The target is the protein GrpE from Micrococcales, possibly just one domain of it: MTEELDAAKAEAAEHKDALARLQAEYVNYRNRITRDRAGDRDATVASVIERLLPVLDDLDLARKHGDLEDGPLALIAQKLEGAFGDLDVERVGEVGEVFDIAKHEAIAQLPNPEATEETVADVVQIGYRIGERLLRAAKVAVQVPSA

The starting design is a 71-residue minibinder: SAEERAERLGRAVDALFEILREGKKNGESKEEVRERIMSVLEEAGDDNPDVIEVIKVLRDIFMDFLDALWQ

Folding the sequences together gives this model.
Amino acid sequence: MTEELDAAKAEAAEHKDALARLQAEYVNYRNRITRDRAGDRDATVASVIERLLPVLDDLDLARKHGDLEDGPLALIAQKLEGAFGDLDVERVGEVGEVFDIAKHEAIAQLPNPEATEETVADVVQIGYRIGERLLRAAKVAVQVPSA
Amino acid sequence: SAEERAERLGRAVDALFEILREGKKNGESKEEVRERIMSVLEEAGDDNPDVIEVIKVLRDIFMDFLDALWQ
Repeated sequence: MTEELDAAKAEAAEHKDALARLQAEYVNYRNRITRDRAGDRDATVASVIERLLPVLDDLDLARKHGDLEDGPLALIAQKLEGAFGDLDVERVGEVGEVFDIAKHEAIAQLPNPEATEETVADVVQIGYRIGERLLRAAKVAVQVPSA
Repeated sequence: SAEERAERLGRAVDALFEILREGKKNGESKEEVRERIMSVLEEAGDDNPDVIEVIKVLRDIFMDFLDALWQ
């Protein structure tokens, strides 16, 4: 009788351990599915956004020239930028950022004896990303420490 | 697959821009162009939640373009 009870307790402990391992495997499976689902959504959106980028570039150029301060074009720009936000599209590239090859493409290097690291001096073309997916790197001029 | 959906939606965007260009070049009415835009969006759509989300955004964008270009 005592030996049967001990055997039953040992078997229960083994099942408890097996259940814990299965639960961990299920969590890992769910996390992978969630990540894959987000990647699929981002890929679906990317082709559309890439075709709209030239319009955004023209609006950015108009803004730099002061041609986008008010009126119907400014309203359209605001609504388009809002729509990109709704799709989780983010602008990439800002003056003063530390240069990062994962985000930026350096098209010019500007020696600066006061610089201590490579930083973005000018954003020539805005980059875009959706989630972790880089749609386009920002084309930048980079300040580099002088040798 | 996500690649097939992306390609279909990308072709839809290309067609939408062409509709705007052709409509302006040929003197089409705002209503005629709107109907062509809606037809493209209906053909490109399906029951996939990602496609539904994108189609809603594209419709809003291209209706705004239409309103701006056909003043």

The site is a helical stretch of the target running from R37 to L87. It mixes greasy residues such as V48, L52, I76 and L80 with charged ones such as R41, R51 and K79, and the binder meets it with its first and third helices. Every structure and outcome here comes from computation, not from experiment. Each design below makes one or more changes to the running best, which at first is the starting design.

## Leucine at position 57

Would V57L hurt how this binder sticks to the target? No, it is predicted to have no real effect. Like the valine, the leucine rests against the target's A83 and L87. Nearby, the binder's L9 picks up target V48 while its I61 lets go of target A83. The extra carbon seems to fit without adding much, and valine stays.

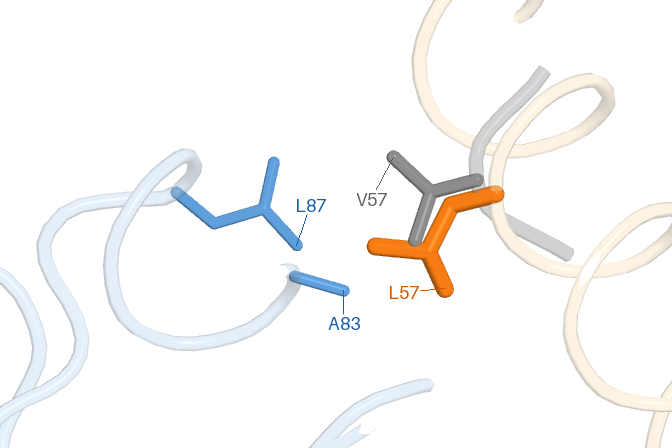
V57L beside the target's A83 and L87, with the old side chain in gray, the new one in orange and target residues in blue. Only one of the repeated predictions is pictured each time, with dashes for its possible hydrogen bonds; the text counts only contacts that most of the models share.

## Tyrosine at position 53

Would the binder bind better or worse after E53Y? Neither, the predicted binding is similar. The glutamate forms a salt bridge with the target's R41 and leans on its L87. Tyrosine gives up the bridge but keeps L87, and it lies against target D86 and hydrogen bonds to it. One polar partner may simply stand in for another. The running best keeps E53.

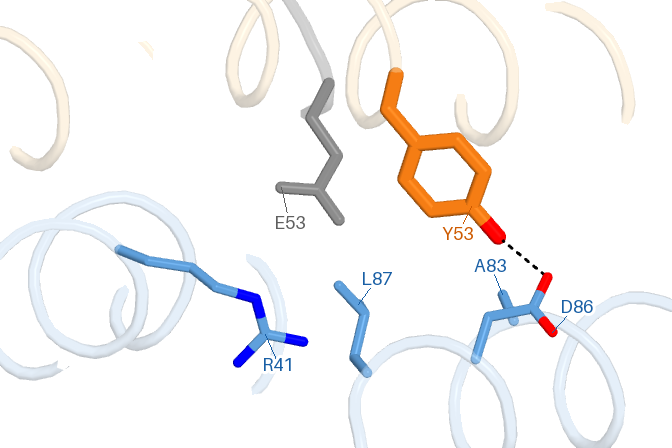
E53Y with the target's R41, A83, D86 and L87.

## Positions 2, 53 and 54

Does A2E+E53S+V54T leave the binder's affinity intact? No, predicted affinity drops sharply, and the model cannot place the binder reliably. Each change has a plausible cost. Glutamate at 2 brings a negative charge toward the target's D40, serine at 53 is too short to bridge to target R41, and threonine at 54 offers a hydroxyl to the greasy target residues V45 and V48. The blame cannot be divided, and none is kept.

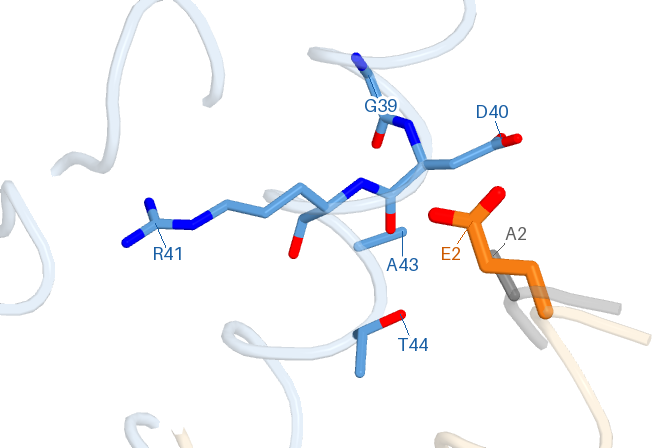
A2E laid onto the earlier design's pose, near the target's D40, R41 and T44.

## Arginine at position 10

Would G10R hurt the binder's hold on the target? No, the prediction hardly moves. The glycine hydrogen bonds through its backbone to the target's R51. Arginine instead lies along target S47 and R51, putting two positive charges close together, and the binder's A6 loses its backbone hydrogen bond to S47. The new contact perhaps offsets those costs. Glycine stays.

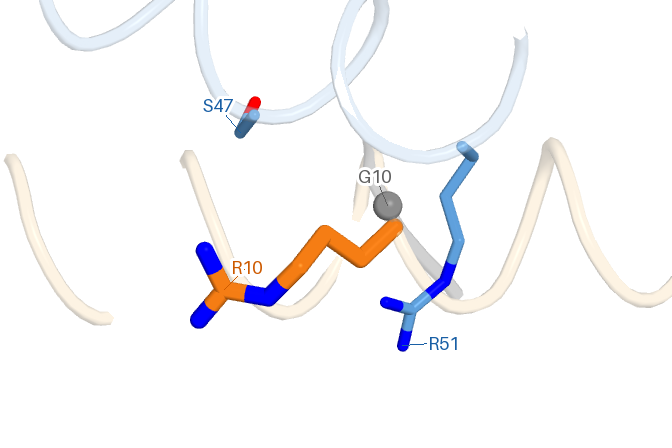
G10R next to the target's S47 and R51.

## Tryptophan at position 10

Is binding better or worse after G10W? Much worse, according to the model, which no longer settles on a convincing complex. Glycine lets the first helix sit close to the target's R51. Since arginine is tolerated here, size alone is an unlikely explanation. A flexible chain can probably bend out of the way where a broad, rigid ring cannot. The change is dropped.

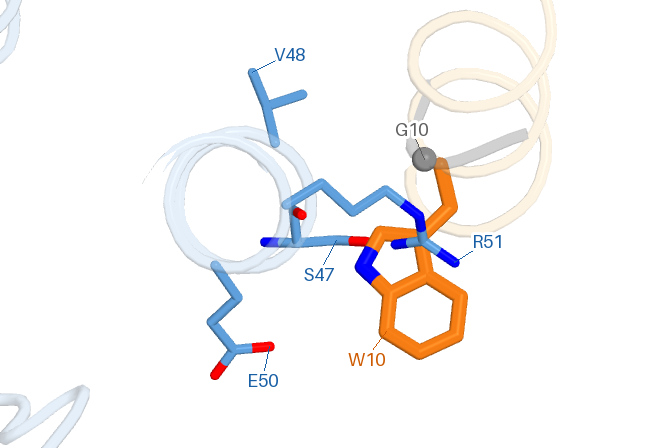
G10W laid onto the earlier design's pose, among the target's S47, V48, E50 and R51.

## Glutamine at position 64

Does D64Q leave affinity intact? It does more than that: predicted affinity increases. The aspartate, on the third helix, touches only the target's K79, without a salt bridge. Glutamine keeps that contact and also reaches target L75 and I76, while the binder's F65 gains target L80. A longer, uncharged side chain likely suits this greasy neighborhood better. This design becomes the running best.

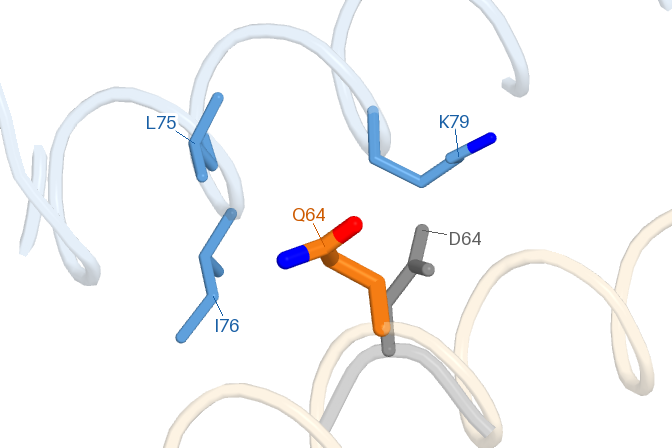
D64Q with the target's L75, I76 and K79.

## Positions 14, 60 and 71

Would D14S+D60A+Q71Y hurt binding? Yes, it is predicted to hurt a great deal. The binder's D14 forms a salt bridge with the target's R51, which serine only grazes. D60 and Q71 have just faint contact with target K79 and P72, and their replacements hold on to nothing. The lost bridge is the natural suspect, though this design cannot isolate it. All three changes are discarded.

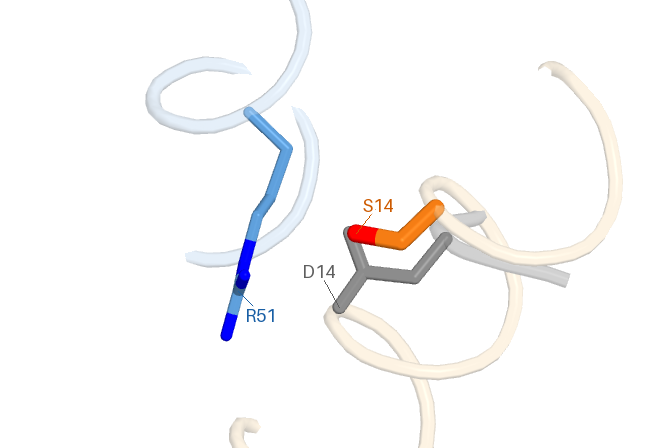
D14S opposite the target's R51.

## Methionine at position 17

Would the binder do better or worse with F17M? Worse, the model suggests. The phenylalanine ring on the first helix covers the target's L52 and V55, and methionine only brushes them. The binder's V13 and F62 now touch L52, but apparently that does not make up for it. This patch seems to want a broad hydrophobic surface, so F17 stays.

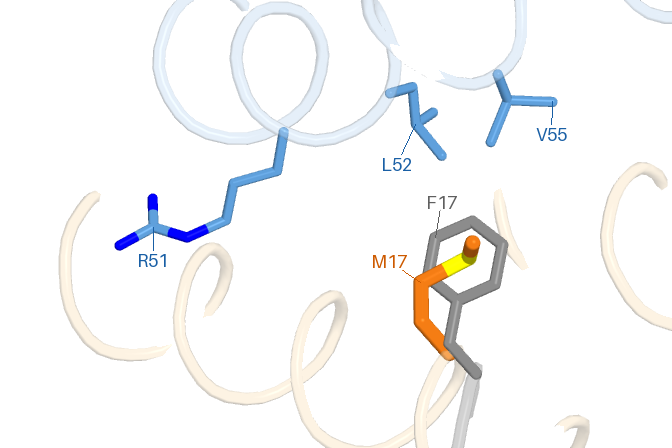
F17M facing the target's R51, L52 and V55.

## Isoleucine at position 54

Is affinity intact after V54I? No, it is predicted to drop. Valine nestles against the target's V45 and V48. Isoleucine keeps both and adds target T44, but the binder's D50 loses its own contact with T44. The spot may already be full, so that an extra carbon nudges the neighbors aside. The running best keeps valine.

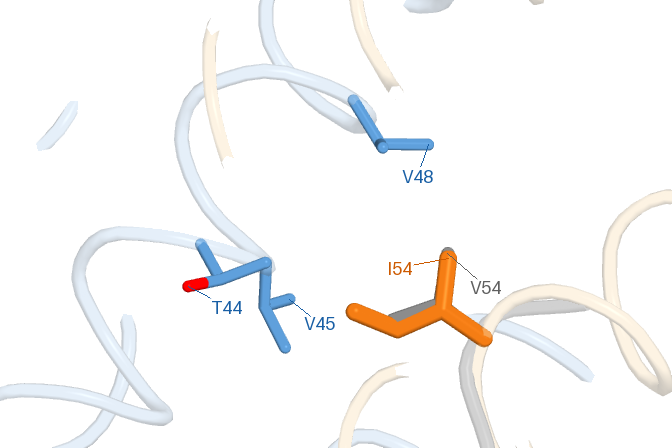
V54I against the target's T44, V45 and V48.

## Asparagine at position 53

Would E53N weaken the binder's grip? Yes, the predicted loss is large. Asparagine makes no salt bridge with the target's R41 and hardly reaches its L87. The binder's D50, V54 and Q64 also lose contact with target T44, V45 and K79, respectively. Tyrosine manages without the bridge, so the likelier trouble is that asparagine is too short to offer anything in its place. E53 remains.

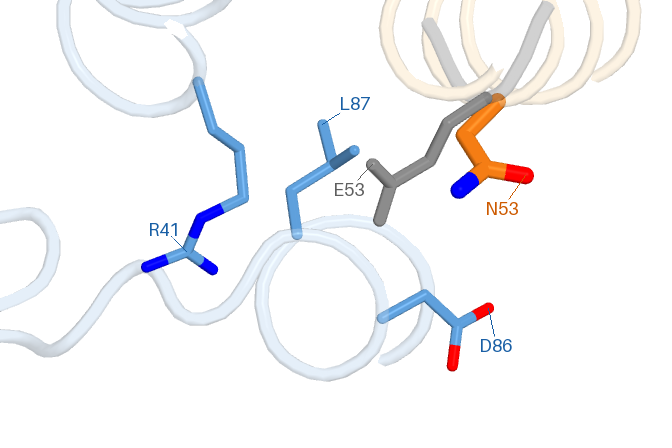
E53N with the target's R41, D86 and L87.

## Positions 10, 53 and 58

Would binding be better or worse after G10A+E53K+L58P? Far worse in the prediction, with no trustworthy placement of the binder. Alanine adds a methyl near the target's R51, and lysine turns the partner of target R41 into a like charge. Proline replaces a leucine that touches target V48, and prolines tend to break helices. Any of these could contribute, and none is carried forward.

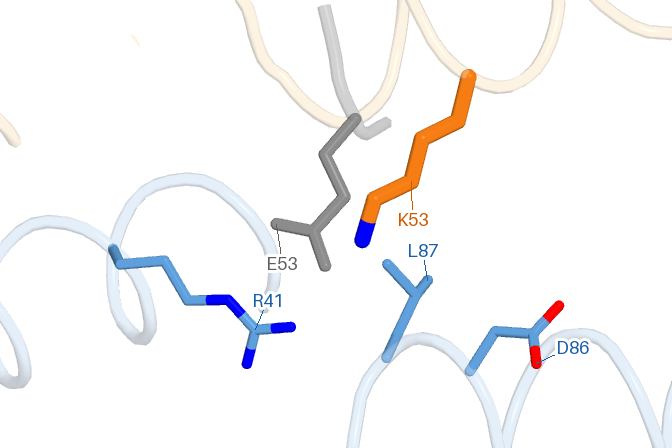
E53K laid onto the earlier design's pose, near the target's R41, D86 and L87.

## Valine at position 68

Does A68V preserve affinity? Yes, and predicted affinity actually rises. Near the end of the third helix, the alanine touches only the target's I76. Valine keeps I76 and extends to target P72, probably covering a little hydrophobic surface that alanine leaves open. The change joins D64Q in the running best.

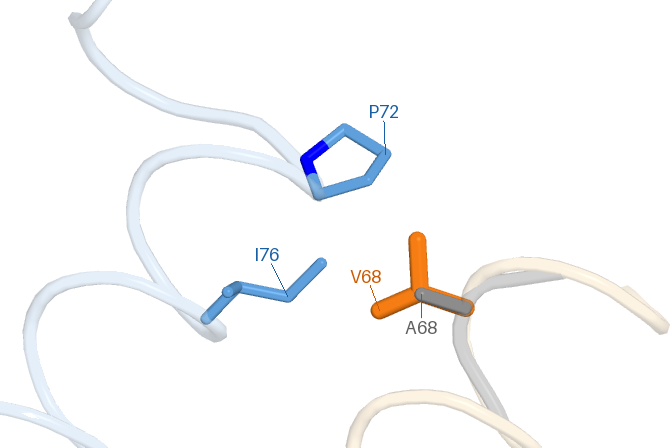
A68V beside the target's P72 and I76.

## Threonine at position 17

Would F17T hurt how the binder sticks? Yes, badly, by the model's account. Where the ring spans the target's L52 and V55, the small, polar threonine makes no lasting contact at all. Together with methionine, this suggests a trend: the less of that patch position 17 covers, the weaker the predicted binding. Phenylalanine is retained.

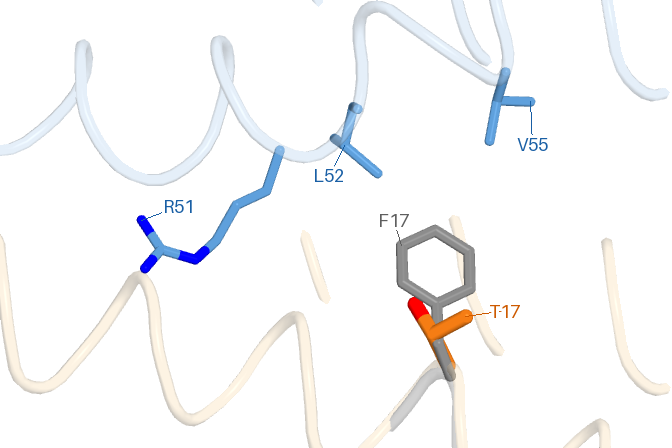
F17T opposite the target's R51, L52 and V55.

## Isoleucine at position 57

Does the binder fare better or worse with V57I? Neither, binding is expected to be similar. Isoleucine meets the same target residues as valine, A83 and L87, although the binder's V54 slips away from target V45. With leucine also neutral, this position appears to accept any of these branched hydrophobic side chains. Valine stays in place.

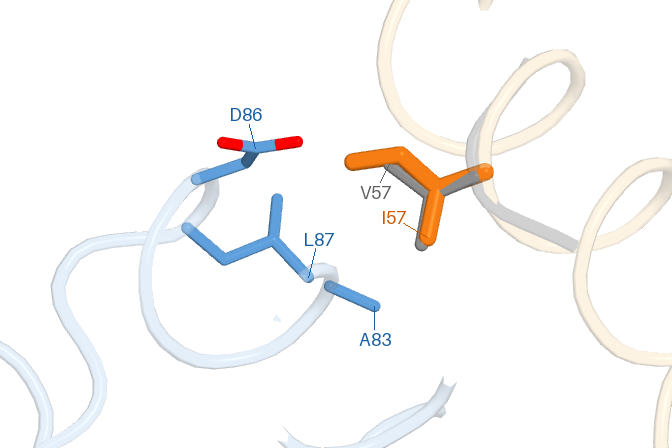
V57I near the target's A83, D86 and L87.

## Methionine at position 65

Does F65M leave affinity intact? Yes, predicted affinity holds. The phenylalanine sits against the target's I76 and L80, and methionine keeps only I76. The same swap is costly at binder position 17, so the ring seems to matter less here. With nothing gained, the running best keeps F65.

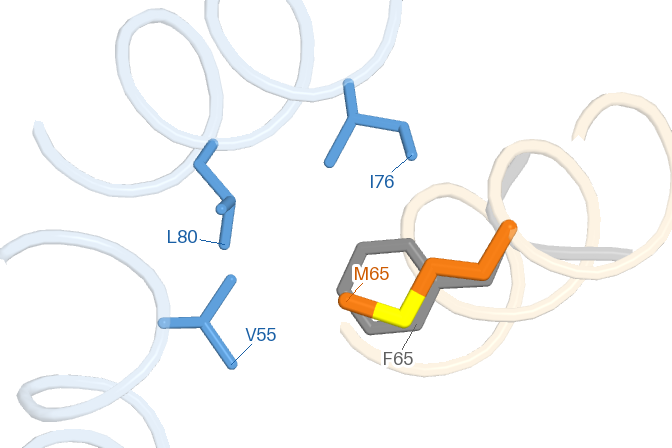
F65M among the target's V55, I76 and L80.

## Leucine at position 68

Would V68L hurt binding? Yes, it is predicted to. Leucine touches the target's P72 and I76 just as valine does, so the contacts do not explain the loss. One possibility is that the compact valine fits this spot more neatly than either the smaller alanine or the longer leucine. V68 is kept.

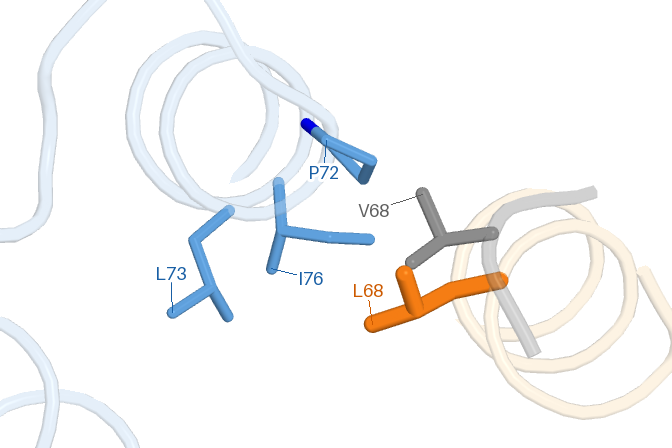
V68L with the target's P72, L73 and I76.

## Positions 1, 13 and 64

Would the binder bind better or worse after S1G+V13T+Q64T? Better, the model predicts. Binder position 1 stays clear of the target either way. Threonine at 13 keeps target R51 but loses the valine's contact with target V48. At 64, glutamine touches only target K79 in the running best, whereas threonine meets both K79 and L75. That could help, but no change is tested alone, so the credit is shared. All three enter the running best.

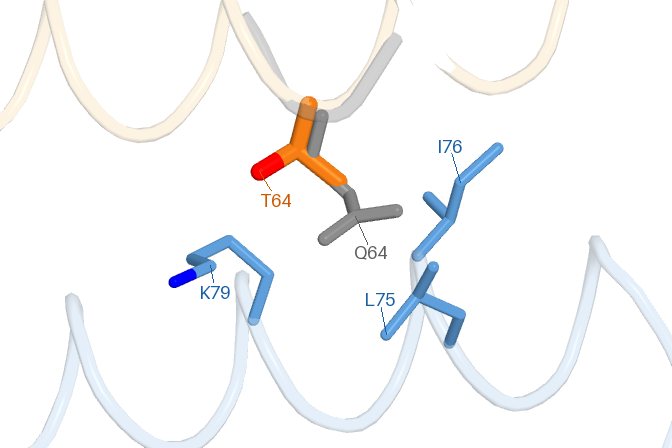
Q64T beside the target's L75, I76 and K79.

## Glutamine at position 14

Does affinity survive D14Q? No, predicted affinity falls steeply. The aspartate lies against the target's R51 and pairs with its charge, while the neutral glutamine makes only glancing contact. The binder's F65 regains target L80, to little apparent benefit. This single change points to the salt bridge as important, which also fits the earlier design containing D14S. D14 stays.

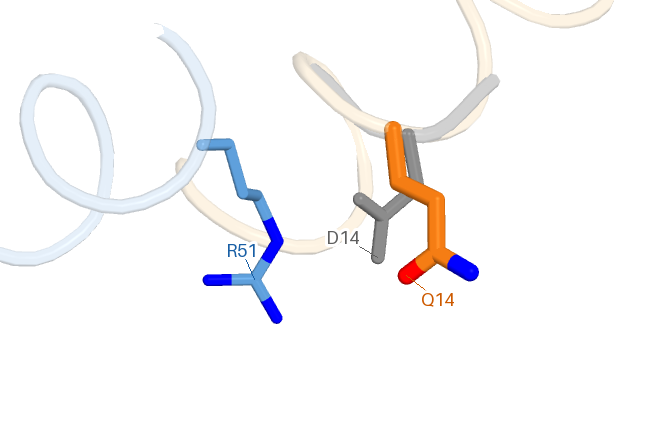
D14Q facing the target's R51.

## Methionine at 65 alongside T64

Would F65M hurt now that the binder carries T64 and V68 together? No, again the model sees no real effect. In this background the phenylalanine touches only the target's I76, and methionine reaches target V55 as well. Holding I76 with a sizable hydrophobic side chain seems to be enough. The running best is unchanged.

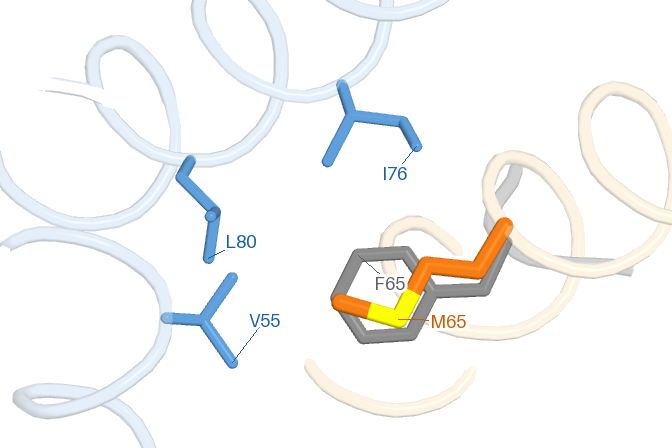
F65M in the T64 background, with the target's V55, I76 and L80.

## What this target wants

The best design overall carries S1G+V13T+D64T+A68V relative to the start. Its predicted binding is far better, and the model is confident about its interface.

Its sequence is: GAEERAERLGRATDALFEILREGKKNGESKEEVRERIMSVLEEAGDDNPDVIEVIKVLRDIFMTFLDVLWQ

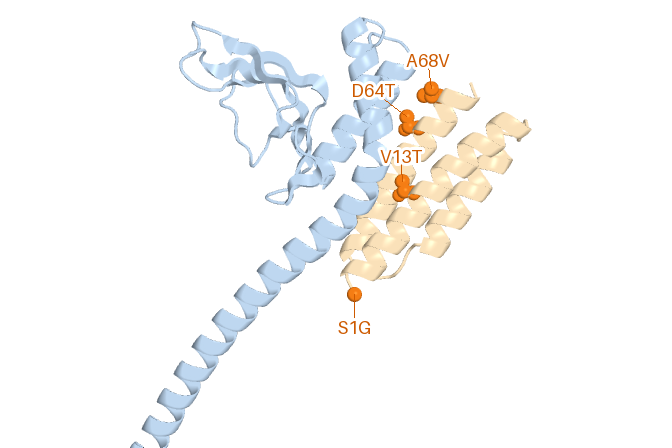
The final complex, with the target in pale blue, the binder in pale orange and the side chains that differ from the start as orange spheres.

On the binder's first helix, the predictions favor a negative charge at 14 to pair with the target's R51 and a broad hydrophobic ring at 17 to cover its L52 and V55. Glycine at 10 suits the close approach to R51, and a flexible arginine is tolerated there.

On the third helix, they favor a side chain at 53 long enough to reach the target's L87 and find a polar partner, either glutamate with target R41 or tyrosine with target D86. Valine is preferred at 54, against target V45 and V48, and at 68, against target P72 and I76. Position 64 does better with an uncharged residue that can meet target L75 and K79: glutamine helps on its own, and threonine belongs to the best combination. Positions 57 and 65 are more forgiving among the hydrophobic residues tried.

The predictions argue against removing the charge at 14, shrinking 17, shortening 53 or placing a rigid, bulky ring at 10. They also discourage going beyond valine at 54 or 68, where a slightly larger side chain keeps the same target partners and still lowers predicted binding.